# Mutating a nanobody against a CSD domain-containing protein

The target is a CSD domain-containing protein from Acidimicrobiales.

Target sequence: MNGTCRGVVEQFDATVGLGEIRADDGSLVPFHCIAVADGSRTIEVGARVRFQFLAKLGRYEAASITPA

Starting nanobody, numbered sequentially along the chain: QVQLQESGGGLVQAGGSLRLSCAASGTSISTYTKGWYRQAPGKEREFVATIYKSGVTQYADSVKGRFTISRDNAKNTVYLQMNSLKPEDTAVYYCAVRLLPPFDFGEGNYYWGQGTQVTVSS

Here is the predicted structure of the unmutated complex.
């Protein structure tokens, strides 16, 4: 079992390219559209996804977002 | 504007079941993401379950297999069936509806109900 996180896209604003994933542990994890792994820079609200959790200085975000 | 009213809480023995209801008024919530959250004394409000416009459901790991979220769009109502209740499920349970655009992130962009107390005794 790998450490891949799972969740559902709860919000995405295509105008600014920002969104949030509701992780299965209940936390909200922000993401930038560039993190969508297929390069499309878009994703639907309600989509089930897998992602890597990135910890950055003083914040966190989702990376490598793929359909689950 | 939307108003949310929860019902169905109460005192129950461990292992028991409760069914919570959240009736919405003022506008239809059928197209919005809607969910249940809970808050125990001295703790932050935590996610329990969500049902999306598409019908996709999502659960916190702590309740998977025991709780089921559902909706009745005709009654403008969302439900939480809680089975196999444990003392750690004791909390005030809140119904919430998340608005779609304008862009607004975080837990603060939900409309919340008043909450209903669930107490699970051992």
């Amino acid at each position: 079992m790998n450490g891949t996180c799972r969740g559902v896209v709860e919000q995405f604003d295509a105008t600014v390219g920002l969104g949030e994933i509701r992780a299965d542990d209940g936390s909200l994890v922000p993401f930038h559209c560039i993190a969508v792994a297929d390069g499309s820079r878009t994703i639907e609200v309600g989509a089930r996804v897998r992602f890597q959790f990135l910890a950055k200085l003083g914040r966190y975000e989702a990376a490598s977002i793929t359909p689950a | 504007q939307v108003q949310l009213q929860e019902s169905g809480g109460g005192l129950v023995q461990a292992g028991g079941s409760l069914r919570l209801s959240c009736a919405a008024s003022g506008t239809s919530i059928s197209t919005y993401t809607k969910g249940w959250y809970r808050q125990a004394p001295g703790k932050e409000r935590e996610f329990v379950a969500t049902i999306y416009k598409s019908g996709v459901t999502q659960y916190a790991d702590s309740v998977k297999g025991r709780f089921t979220i559902s909706r009745d769009n005709a009654k403008n109502t969302v439900y939480l069936q809680m089975n196999s209740l444990k003392p750690e499920d004791t909390a005030v349970y809140y119904c919430a509806v998340r608005l779609l655009p304008p862009f607004d992130f975080g837990e603060g962009n939900y409309y919340w109900g008043q909450g209903t107390q669930v107490t699970v005794s051992s």

All structures and binding outcomes here are computed predictions, not measurements.

Trial 1. V56T/D104S changes a CDR2 valine that rests against target R48 and a CDR3 aspartate that grazes target Q11. The pair makes for a better predicted binder. T56 hydrogen-bonds to the backbone of target G46, and the S104 backbone to Q11, although binder K64 loses its salt bridge to target D24. The added hydroxyl at 56 may help, as may shedding a negative charge near an acidic surface. This design becomes the parent.

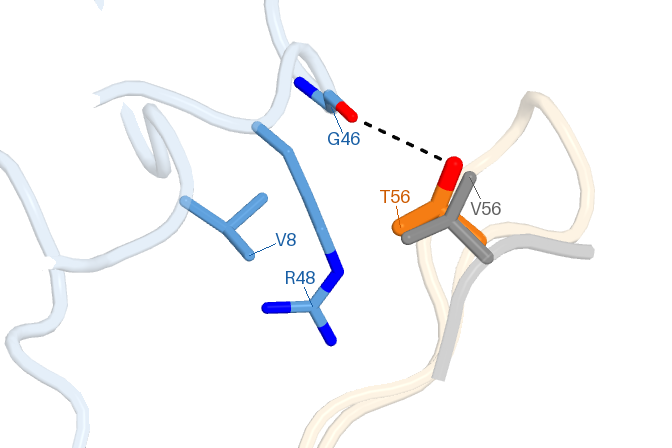
V56T beside target V8, G46 and R48, with the old side chain gray, the new one orange and the target's residues blue. These views use one predicted model apiece and draw its polar contacts as dashes; the text counts only contacts that most of the models share.

Trial 2. In Y52D/F105L, the tyrosine lies against target V8, E10 and G46, and the phenylalanine against target E20 and P30. Introduce both and what you get is a steep decline in predicted binding. The variant cannot be placed reliably on the target. Both aromatic rings are gone, and an aspartate at 52 could repel E10.

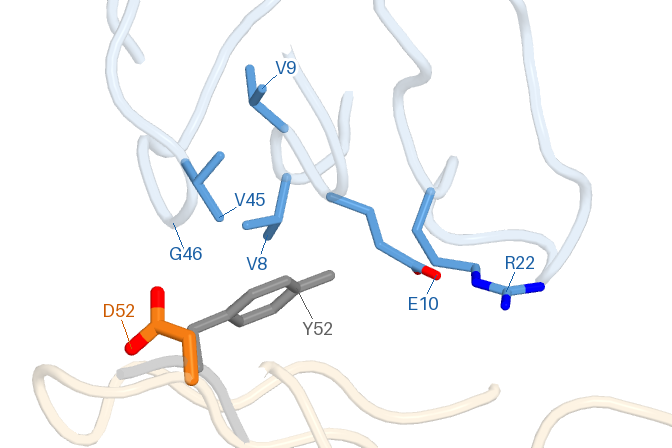
Y52D overlaid on the parent's pose, with target V8, E10 and G46.

Trial 3. Y52Q/F103L replaces the same tyrosine and a phenylalanine spread across target Q11, D13, L18, G19 and E20. This binder is predicted to stick far worse than the parent, with no trustworthy binding position. Glutamine is neutral, so repulsion cannot be the reason here; lost aromatic surface at either site is more plausible.

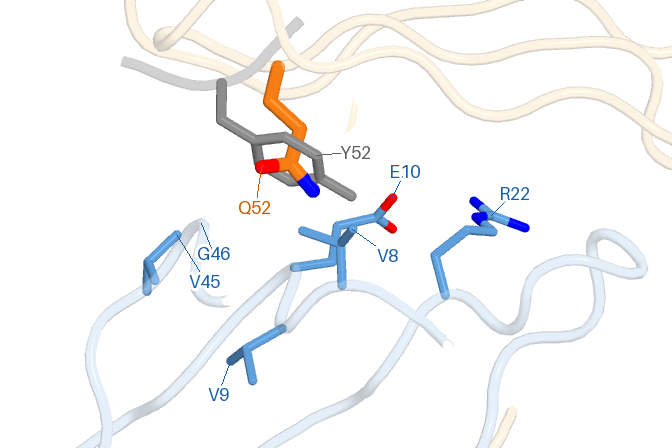
Y52Q near target V8, E10 and G46.

Trial 4. T57G/S104T/G106Y alters residues whose backbones hydrogen-bond to target R48, Q11 and E20, respectively. Against the target, it makes for a much worse binder in the model, and the complex is uncertain. Backbone bonds depend on local shape, which a flexible glycine, a branched threonine or a bulky tyrosine could each disturb.

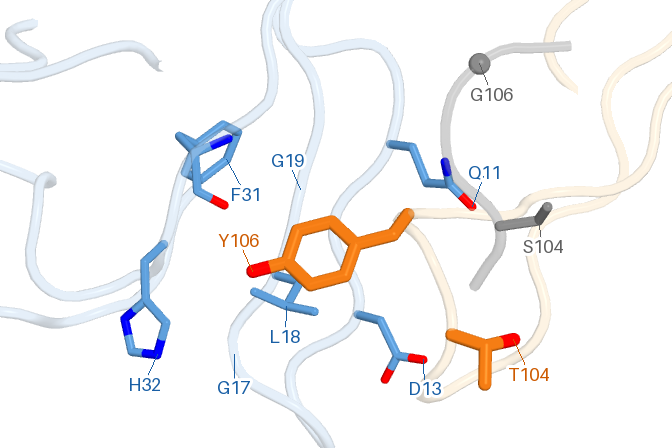
G106Y and S104T overlaid on the parent's pose, with target Q11, D13, L18 and H32.

Trial 5. T33R/F103Y changes a CDR1 threonine touching target E10 and adds a hydroxyl to the ring lying over target D13 and L18. The result is a large drop in predicted binding, without a dependable pose. Arginine might seem a natural partner for E10, but it may be too long for this spot, or the new hydroxyl may fit poorly.

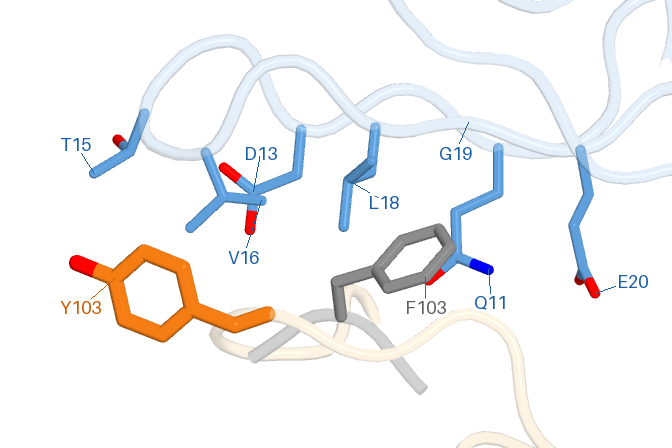
F103Y overlaid on the parent's pose, with target Q11, D13, L18 and E20.

Trial 6. R98E/G106S swaps an arginine salt-bridged to target E10 and E20, along with the glycine whose backbone bonds to E20. The variant is expected to hold the target far less well than the parent, and no convincing complex emerges. Putting a negative charge between two glutamates is a likely cause, though serine could also cramp the loop.

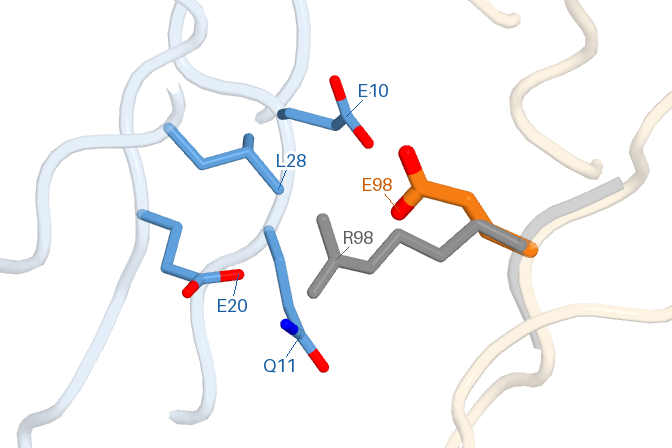
R98E overlaid on the parent's pose, with target E10, Q11 and E20.

Trial 7. S54D/R98Y/P101Y replaces a serine brushing target G46, the same arginine, and a proline against target D13. Together they make for a much weaker predicted binder whose placement is unresolved. Like glutamate, tyrosine at 98 cannot form the salt bridges, which may matter, but the other mutations cloud the comparison.

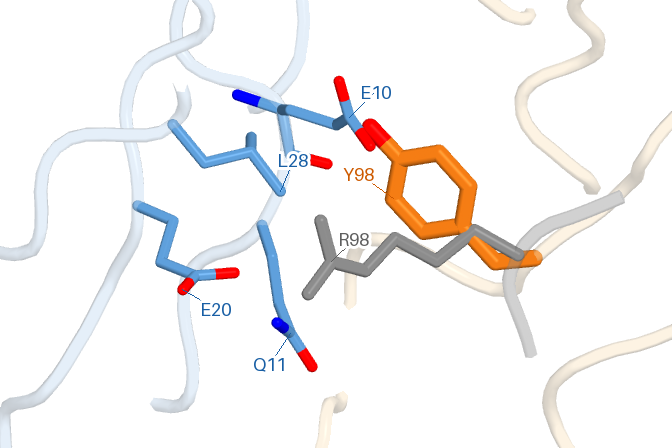
R98Y overlaid on the parent's pose, with target E10, Q11 and E20.

Trial 8. P101V/S104A/G106A changes the proline by target D13 and the residues backbone-bonded to target Q11 and E20. With these in place, computed binding falls sharply and the model finds no reliable fit. The changes are small, but proline and glycine have unusual backbone preferences, so the loop may lose its shape.

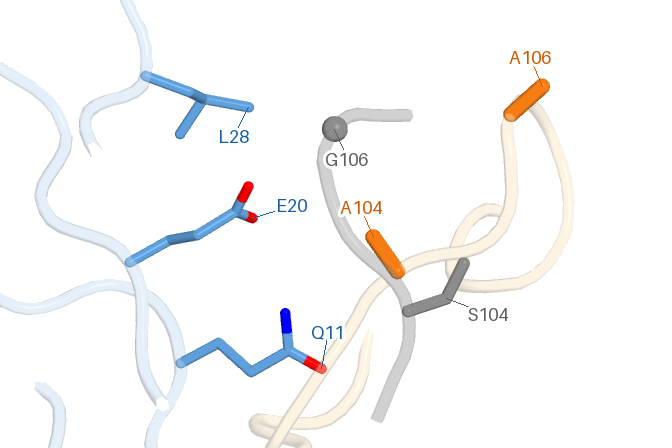
S104A and G106A overlaid on the parent's pose, with target Q11, E20 and L28.

Trial 9. T33I/Y52F changes two residues that both touch target E10. The binder bearing them is predicted to stick far worse than the parent, and its pose is doubtful. Phenylalanine keeps the ring, so either the tyrosine hydroxyl matters or isoleucine crowds the space beside E10.

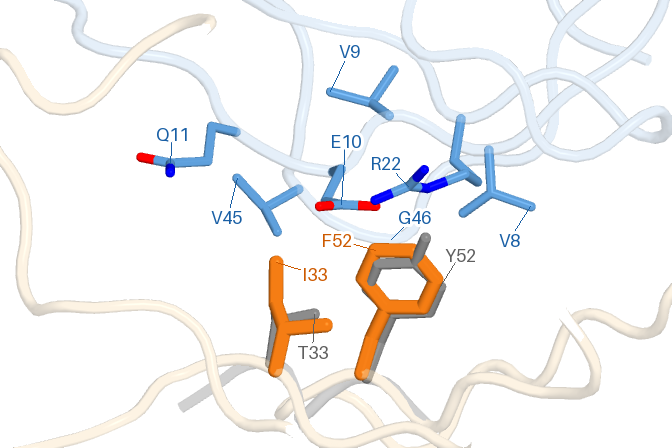
Y52F and T33I near target V8, E10 and V45.

Trial 10. In Y32F/T33V/S54G, the tyrosine has no lasting target contact, the threonine touches target E10, and the serine skims target G46. The trio makes for a better predicted binder. V33 still meets E10, F32 and G54 make no stable contact, and binder T56 now leans on target V8. Valine matches threonine's size, which may be why it fits, but the contacts do not identify the source of the gain. This is the new parent.

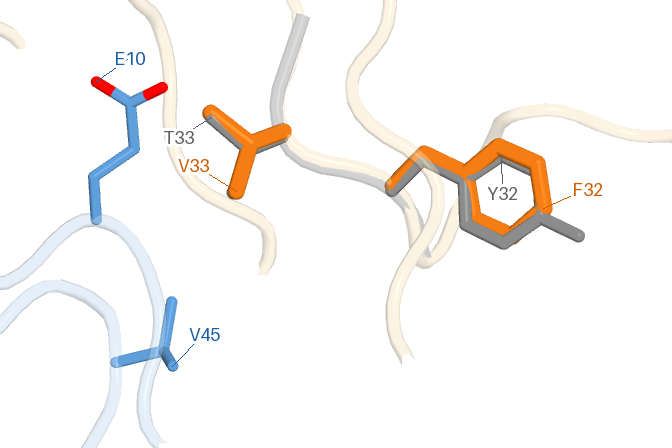
T33V and Y32F with target E10 and V45.

Trial 11. Q58Y/S104H replaces the serine backbone-bonded to target Q11 and a glutamine that touches target V8 and hydrogen-bonds to target D24 and the R22 backbone. What you get is a large decline in modelled binding, with no credible pose. A rigid ring probably cannot reproduce the glutamine amide's bonds, and histidine may crowd position 104.

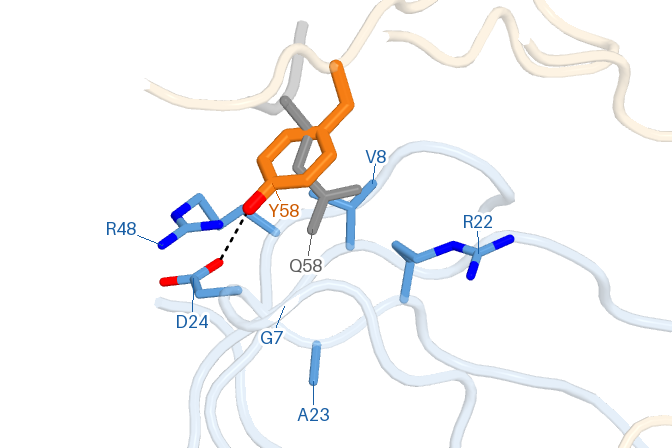
Q58Y near target V8, R22 and D24.

Trial 12. L99D/P102N changes a leucine with no consistent target contact and a proline lightly touching target Q11 and D13. This variant is predicted to stick worse than the parent. D99 makes no lasting contact and N102 only grazes Q11. Binder Y52 gains a hydrogen bond to target E10 and binder E107 a salt bridge to target R22, while binder Q58 loses its bond to target D24. A looser, more negative loop might outweigh the gains.

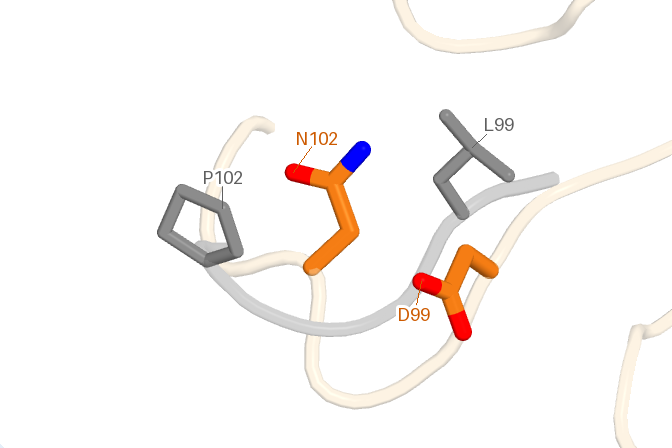
P102N and L99D, with the parent overlaid on the new pose and no target residue near enough to draw.

Trial 13. T56N/F105I/N109E alters the threonine fitted against target V8, G46 and R48, the ring on target E20 and P30, and an asparagine hydrogen-bonded to target Q11. It makes for a far worse predicted binder that cannot be positioned with confidence. Losing the threonine's compact fit, losing the ring and adding negative charge could all contribute.

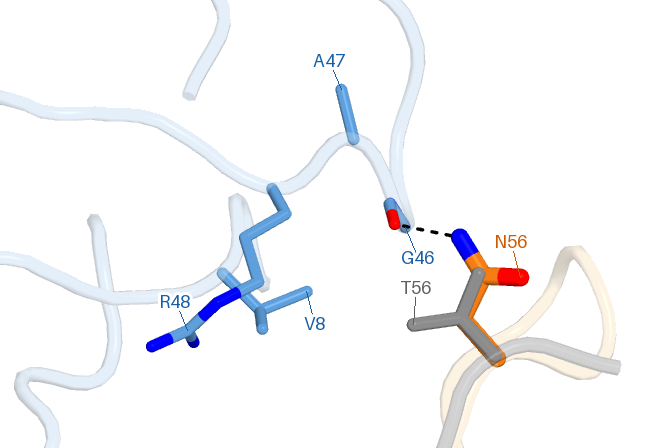
T56N near target V8, G46 and R48.

Trial 14. K53P/N109G replaces a lysine with no regular target contact and the asparagine bonded to target Q11. Introduce these and there is essentially no shift in predicted binding. P53 just reaches target V45 and G109 gives up the bond, which therefore looks dispensable unless proline compensates. The parent stays.

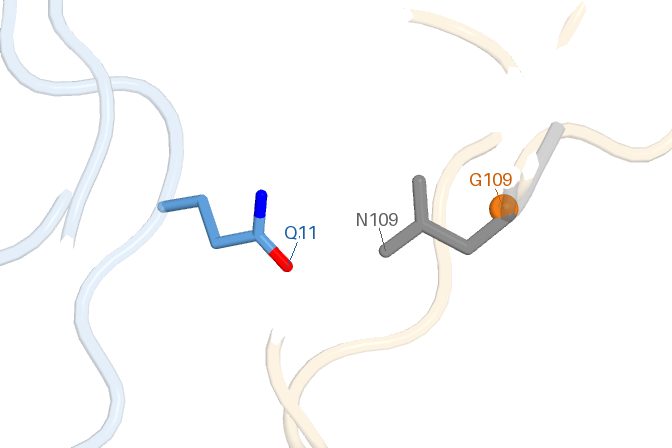
N109G beside target Q11.

Trial 15. V33A/T56W/Y110Q changes the valine on target E10, the threonine bonded to the target's G46 backbone, and a tyrosine hydrogen-bonded to target E10 and R22. The binder is expected to stick much more poorly than the parent, with no settled pose. Tryptophan may be too large for its site, while the smaller replacements could leave gaps around E10.

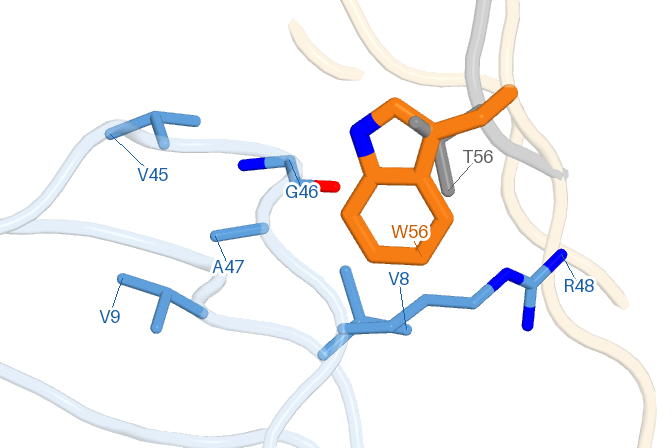
T56W overlaid on the parent's pose, with target V8, G46 and R48.

Trial 16. K53P/P101R changes the lysine at 53 again, along with the proline that now only brushes target D13. The pair makes for a far better predicted binder. P53 grazes target V45, and the R101 backbone hydrogen-bonds to target Q11. Binder F103 gains target V16 and F105 gains Q11 and D13, while some packing against target R22 and E10 is lost. Replacing proline frees a backbone NH and may let CDR3 reseat, and positive charge should suit this acidic patch. Trial 14 hints that P101R matters more, but neither mutation is tested alone. Both are carried forward.

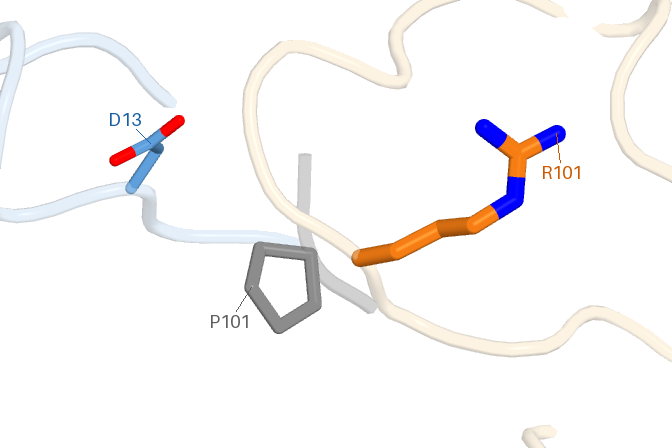
P101R beside target D13.

Trial 17. T57Q/G106D changes the residues backbone-bonded to target R48 and E20. The outcome is a severe decline in predicted binding. Q57 keeps its bond, but D106 loses steady contact, and binder S104, F105 and E107 lose their contacts with target Q11, V16 and L28, respectively. That points toward position 106, where every replacement tried appears in a much worse design, perhaps because there is no room for a side chain.

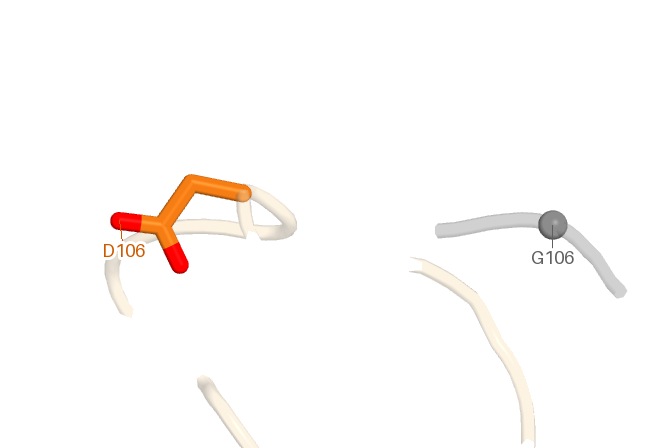
G106D, with the parent overlaid on the new pose and no target residue near enough to draw.

Trial 18. Y52S/Y110H replaces the tyrosine covering target V8, E10 and G46 and the one bonded to target E10 and R22. This binder is modelled as sticking far worse than the parent, and its placement is unreliable. Both replacements can form hydrogen bonds, but probably lack the reach and surface of tyrosine.

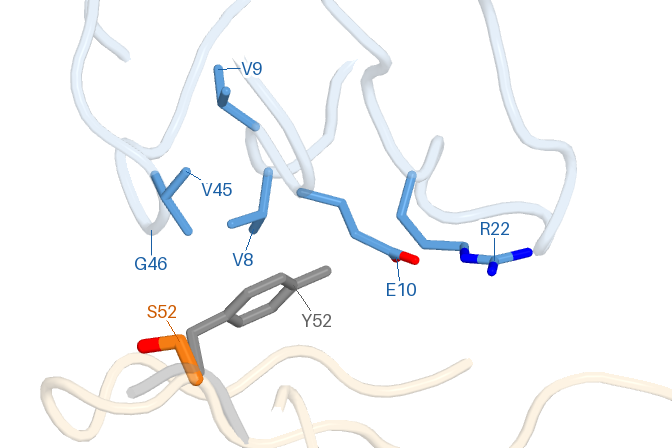
Y52S overlaid on the parent's pose, with target V8, E10, R22 and G46.

Trial 19. Y52D/S104D puts aspartates in place of the tyrosine on target V8, E10 and G46 and the serine backbone-bonded to target Q11. It makes for a much worse predicted binder with no clear pose. The starting design accommodates D104, so losing Y52 is the likelier cause.

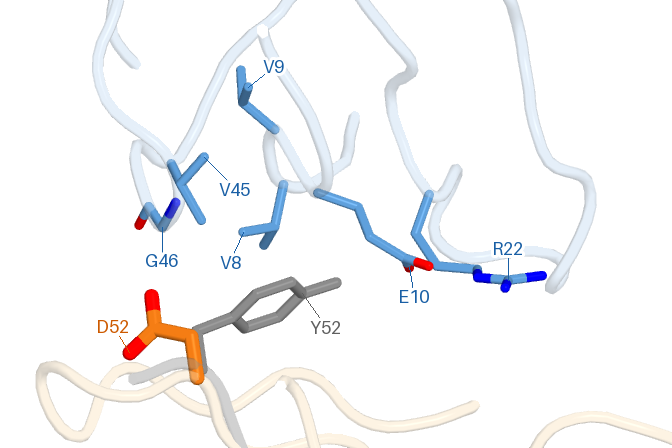
Y52D overlaid on the parent's pose, with target V8, E10 and G46.

The best design overall comes from trial 16 and carries Y32F/T33V/K53P/S54G/V56T/P101R/D104S. It is predicted to bind far better than the start, with a confidently modelled interface.

Final sequence: QVQLQESGGGLVQAGGSLRLSCAASGTSISTFVKGWYRQAPGKEREFVATIYPGGTTQYADSVKGRFTISRDNAKNTVYLQMNSLKPEDTAVYYCAVRLLRPFSFGEGNYYWGQGTQVTVSS

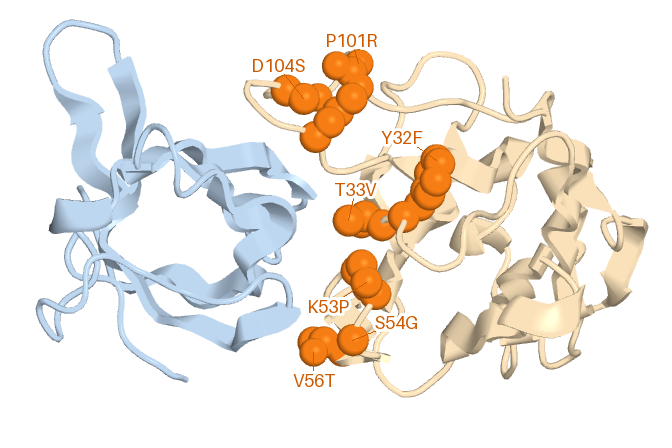
The final complex, with the target pale blue, the binder pale orange and the mutated side chains as orange spheres.

Around target E10, E20 and R22, the predictions favor complementary charges and hydrogen bonds: binder R98 pairs with both glutamates, E107 with R22, and Y110 bonds to E10 and R22. Along target V8, G46 and R48, they favor tyrosine at binder position 52 and a compact threonine at 56, with Q58 bonding to the neighboring target R22 and D24. A modest valine at 33 fits against E10.

Across target Q11 to E20, the preference is for a CDR3 that makes backbone hydrogen bonds through R101, F103, S104 and G106, with the phenylalanines at 103 and 105 providing packing. The predictions discourage replacing those rings, Y52, R98 or G106, adding bulk at 33 or 56, and bringing more acidic residues near the target's glutamates. Because the mutations always come in groups, each of these preferences remains an inference.